How does a small helical protein grip a surface that is partly charged and partly oily? This site on a 5-formyltetrahydrofolate cyclo-ligase from Synechococcales combines a helix rich in alanine and arginine with a patch of glycines and nonpolar side chains. A binder must accommodate the charges while paying the cost of displacing water. All structures and changes in binding described here are predictions, not measurements.

Target sequence: MSAAAAARKAEQRRHWRRQRKQAMTQVAADLTAAVHAGLRQLQRPGRLGLFWPLGAEARLLDPAPSWPGGLALPRTEASGLVYLSWQPGAALTGDHCGIPAPGGMALAPEQLGLLLVPALACSSDGMRLGSGGGWYDRLRAQPAWRAVPALMVLPQCCSKVRLAVDPWDVPFSGWITEQGMELLEPLEC

Starting binder: LTIGLKEDINELARAHKNEGKSAEQIIAEFLSIFGEDINPAEQAKAAEMVRTYFEYGEEAFYKRFFN

## Positions 7 and 34

What follows from E7W/F34N? In the starting binder, Glu7 lies against target Gly132 and Gly133 and hydrogen-bonds to Trp135, while Phe34 rests on target Ala10 and Arg14.

Prediction: The variant ranks far higher and becomes the current lead. Trp7 spreads across target Leu54, Cys97, Ile99, Ser131, Gly132, Gly133 and Trp135, whereas Asn34 only grazes Arg14. Glycines leave room for a flat ring, so the tryptophan is the likelier source of the gain, though it is not tested alone.

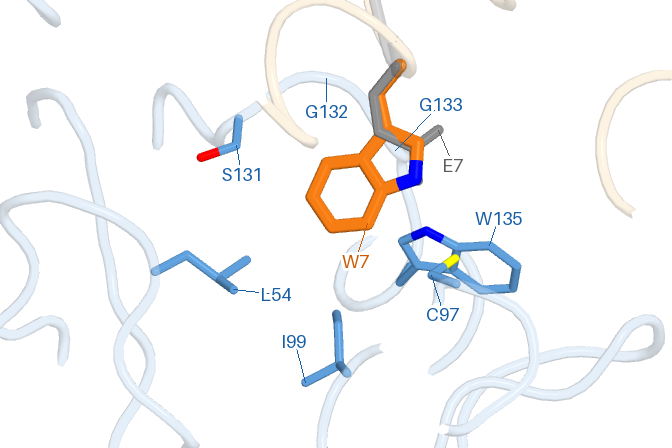
E7W near target Leu54, Cys97, Ile99 and Trp135, with the old side chain gray, the new one orange and target residues blue. Dashes in these pictures mark polar contacts in a single prediction; the text follows the consensus of the predictions, so the two can differ.

## Positions 15 and 66

How does A15S/F66Y fare? Binder Ala15 touches target Ala3. Phe66 leans on target Cys97 and shares a backbone hydrogen bond with Gly98.

Prediction: It ranks far lower, with no reliable binding pose, and is dropped. Both changes add a hydroxyl at a nonpolar contact, which may be costly to bury, but their effects cannot be separated.

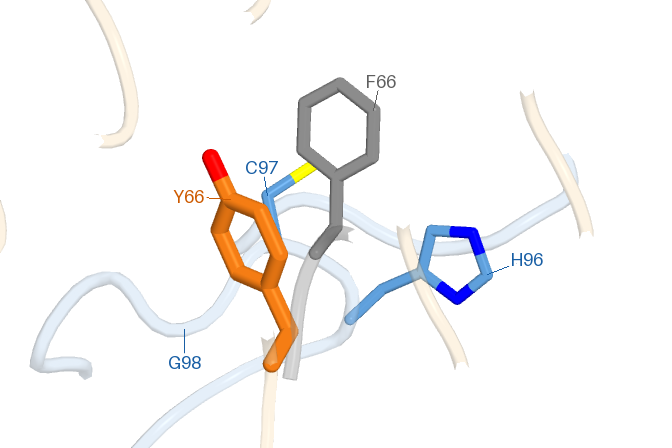
F66Y with target His96, Cys97 and Gly98.

## Positions 12 and 19

What about L12E/E19L? Binder Leu12 covers target Ala6, Ala7 and Ala10. Glu19 meets target Ser2 and Ala3, hydrogen-bonding to the latter's backbone.

Prediction: The current lead stays, as this pair ranks far lower and yields no trustworthy pose. Alanines cannot compensate a buried charge, and a leucine side chain cannot accept a hydrogen bond, so either change could be responsible.

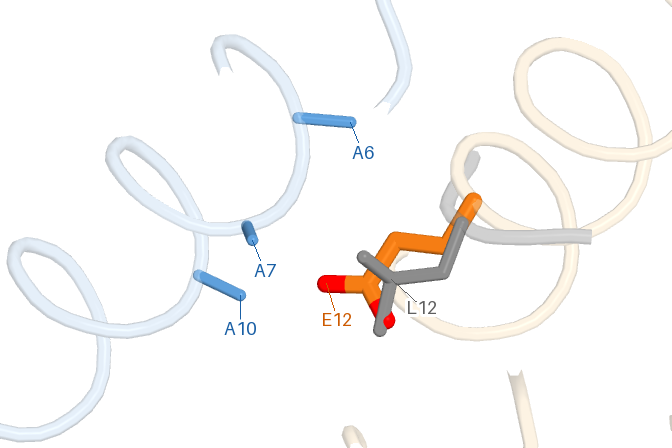
L12E, laid onto the earlier design's pose, beside target Ala6, Ala7 and Ala10.

## Positions 7 and 15

Where does W7F/A15M rank? Binder Trp7 spans the target patch from Leu54 to Trp135, and Ala15 sits against target Ala3.

Prediction: Lower, so neither change is kept. Phe7 retains target Cys97, Gly132, Gly133 and Trp135 but loses Leu54, Ile99 and Ser131. Met15 adds contacts with target Met1 and Ala6. The smaller ring probably underfills the patch, although the methionine may also contribute.

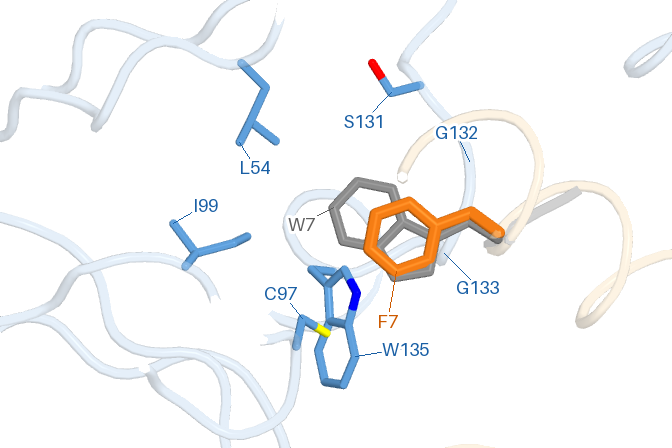
W7F amid target Leu54, Cys97, Ile99, Ser131, Gly132, Gly133 and Trp135.

## Positions 19, 29, 34 and 56

What does E19D/E29T/N34F/Y56H do? Binder Glu19 hydrogen-bonds to the backbone of target Ala3, and Glu29 touches target Ala7 close to the like-charged target Glu11. Asn34 skims target Arg14, and Tyr56 has no lasting contact.

Prediction: This combination ranks higher and takes over as the current lead. Asp19 keeps the hydrogen bond, Thr29 only brushes Ala7, Phe34 again covers Ala10 and Arg14, and His56 stays clear of the target. Restored packing and reduced charge repulsion are both plausible causes.

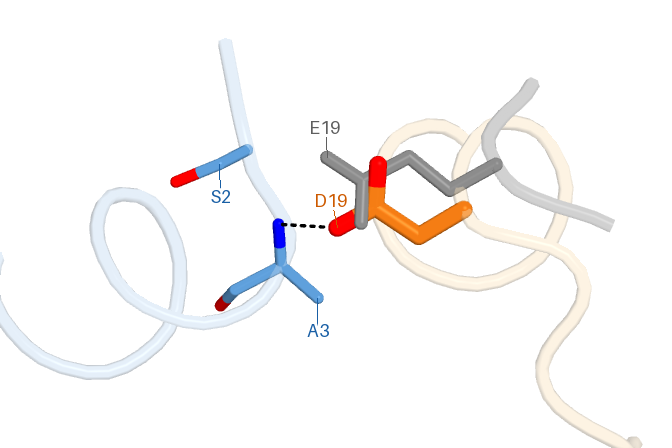
E19D next to target Ser2 and Ala3.

## Positions 34 and 66

What happens with F34N/F66L? The binder's Phe34 lies on target Ala10 and Arg14, and its Phe66 on target Cys97.

Prediction: The variant ranks lower and is set aside. Asn34 hardly reaches Arg14, and Leu66 gives up the Cys97 contact, though its backbone hydrogen-bonds to target Gly98. Losing ring surface at either position could explain the drop.

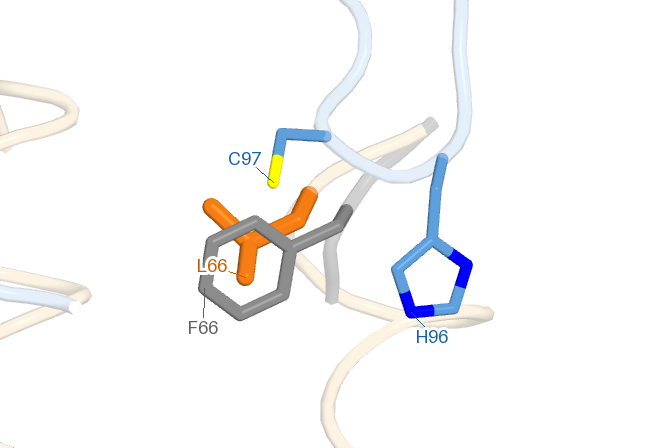
F66L near target His96 and Cys97.

## Positions 11 and 33

How does the ranking respond to E11K/I33E? Binder Glu11 touches target Met1 and forms a salt bridge with Arg13. Ile33 nestles among target Ala7, Ala10, Glu11 and Arg14, with a backbone hydrogen bond to Arg14.

Prediction: No dependable pose emerges, and the pair is discarded, ranking far lower. In the earlier pose, binder Lys11 would face target Arg13, and binder Glu33 would bring charge to a nonpolar contact beside target Glu11. Either repulsion might disrupt docking.

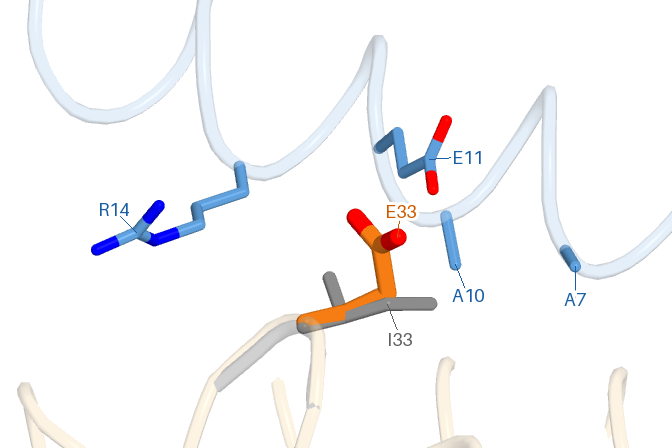
I33E, laid onto the earlier design's pose, with target Ala7, Ala10, Glu11 and Arg14.

## Position 34

What is the effect of F34I? Binder Phe34 contacts both Ala10 and Arg14 on the target helix.

Prediction: It ranks lower, so phenylalanine stays. Ile34 keeps Arg14 but loses Ala10. Binder Ile33 also loses its packing on Arg14, while the backbone of binder Gly4 gains a hydrogen bond to target Arg17. Being nonpolar seems insufficient here: the ring's reach and flat face probably matter.

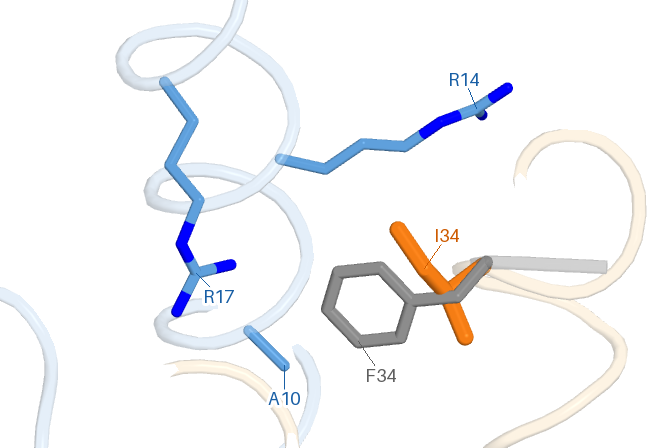
F34I with target Ala10, Arg14 and Arg17.

## Position 39

Does N39T make a difference? Binder Asn39 sits in a loop with no persistent target contact.

Prediction: The rank is essentially unchanged, and the current lead stands. Thr39 also stays off the target, consistent with a neutral exchange of small polar residues.

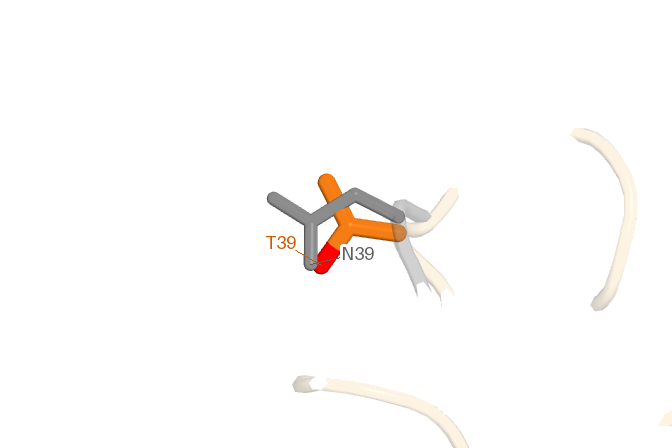
N39T, with no target residue near enough to draw.

## Position 26

And I26A? Ile26, in the binder's second helix, makes no steady contact with the target.

Prediction: The variant ranks higher, making it the current lead. Ala26 does not engage the target either, but binder Lys21 now touches target Ala3. A subtle shift in the binder's own packing is possible; the contacts do not settle the cause.

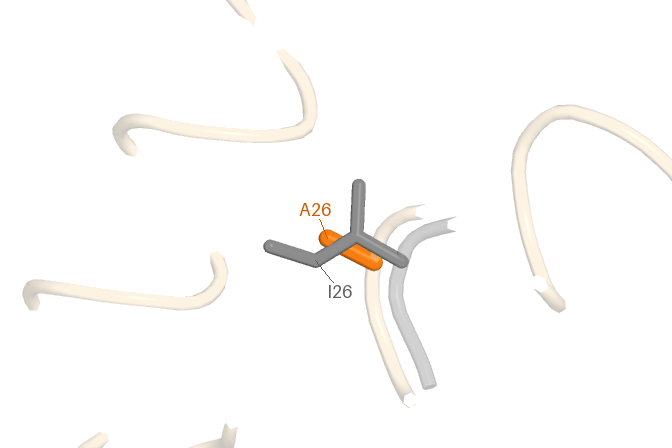
I26A, with no target residue within drawing range.

## Positions 19 and 36

What comes of D19S/E36G? Binder Asp19 rests on target Ser2 and Ala3 and hydrogen-bonds to the Ala3 backbone. Glu36 grazes target Arg14.

Prediction: It ranks about level and is not adopted. Ser19 loses the packing but preserves the hydrogen bond, and Gly36 has no stable contact. The hydrogen bond may matter more at position 19 than the charge.

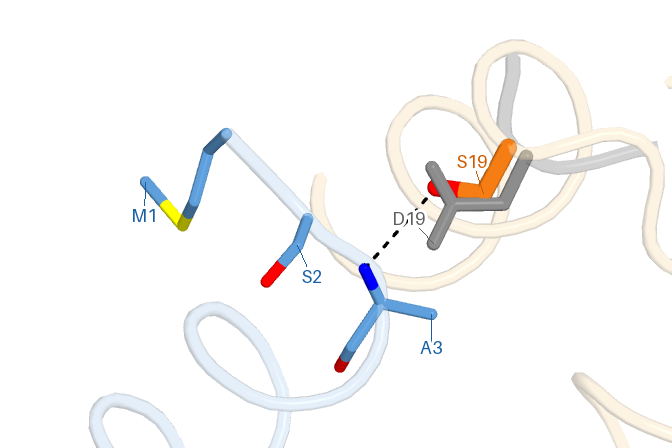
D19S beside target Met1, Ser2 and Ala3.

## Position 3

How does I3T compare? Binder Ile3 lies against target Leu54 and Ile99.

Prediction: The ranking hardly moves, and isoleucine is retained. Thr3 holds Leu54 but lets go of Ile99, perhaps at little cost because binder Trp7 covers both.

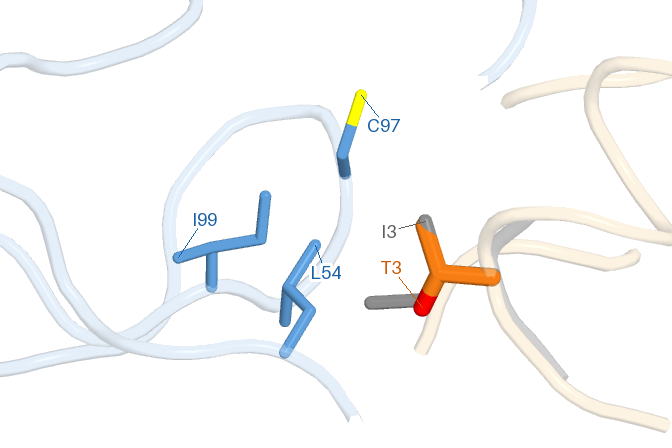
I3T near target Leu54, Cys97 and Ile99.

## Positions 5, 21, 33 and 66

Where does L5K/K21M/I33V/F66Y land? Binder Leu5 brushes target Arg17, and Lys21 touches target Ala3. Ile33 meets target Ala7, Ala10, Glu11 and Arg14, while Phe66 meets Cys97.

Prediction: It ranks lower than the current lead, which remains in place. Lys5 has no steady contact, Met21 scarcely reaches Ala3, and Val33 loses Ala7, although binder Thr29 now packs there. Tyr66 keeps Cys97, so tyrosine here need not prevent docking. Thinner packing on the target helix may contribute, but no single change can be blamed.

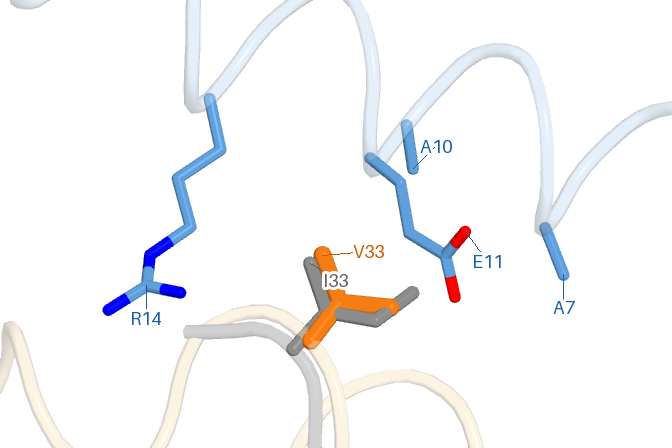
I33V with target Ala7, Ala10, Glu11 and Arg14.

## Position 11

What does E11Q bring? Binder Glu11 lies on target Met1 and pairs its charge with target Arg13.

Prediction: The two rank about equally, so glutamate stays. Gln11 keeps Met1 and replaces the salt bridge with a hydrogen bond to Arg13, suggesting that a neutral polar partner suffices.

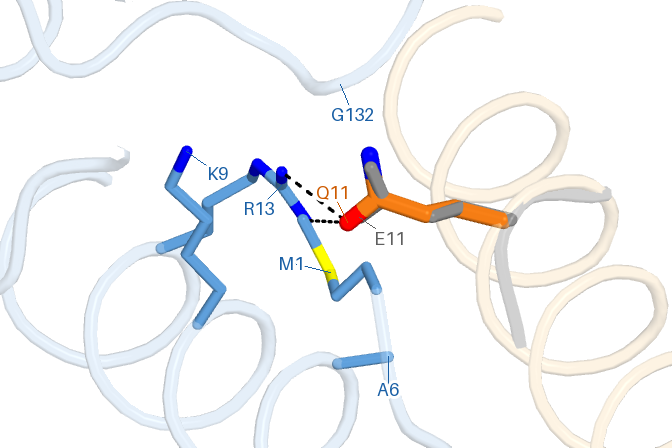
E11Q near target Met1, Lys9 and Arg13.

## Positions 8 and 59

What results from D8E/E59A? Binder Asp8 forms salt bridges with target Arg13 and Arg17, while Glu59 has no lasting target contact.

Prediction: There is no clear change in rank, and neither change is carried forward. Glu8 preserves the salt bridges and adds packing on target Ala10 and Arg13; Ala59 stays clear. The flexible arginines can probably adjust to either acid.

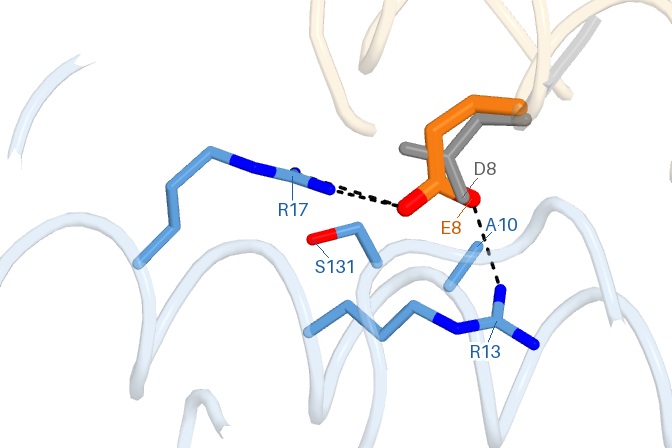
D8E with target Ala10, Arg13 and Arg17.

## What the target favors

The best design overall carries E7W/E19D/I26A/E29T/Y56H. It ranks far higher than the start and has a confidently predicted interface.

Final binder: LTIGLKWDINELARAHKNDGKSAEQAIATFLSIFGEDINPAEQAKAAEMVRTYFEHGEEAFYKRFFN

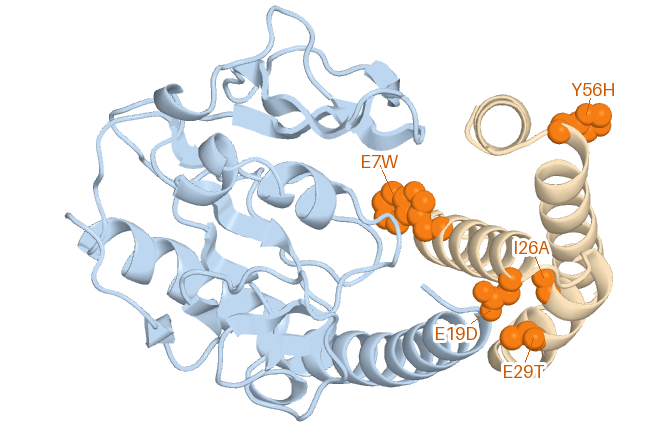
The whole final complex, with the target pale blue, the binder pale orange and side chains that differ from the start as orange spheres.

The predictions favor a broad aromatic ring at binder position 7, with tryptophan covering the target patch around Gly132, flanked by binder Ile3, Tyr62 and Phe66. Along the target's alanine-rich helix, they favor nonpolar Leu12 and Ile33 and an aromatic Phe34.

Polar contacts appear more adaptable. Either acid at binder position 8 pairs with target Arg13 and Arg17, and binder Asp37, never varied, pairs with Arg14 and Arg18. Glutamate or glutamine suits position 11, and position 19 accepts several side chains that hydrogen-bond to the target's Ala3 backbone.

The predictions argue against isoleucine at binder position 34. More tentatively, since these changes come in combinations, they discourage a smaller ring at 7, charges at 12 or 33, and a positive side chain facing target Arg13.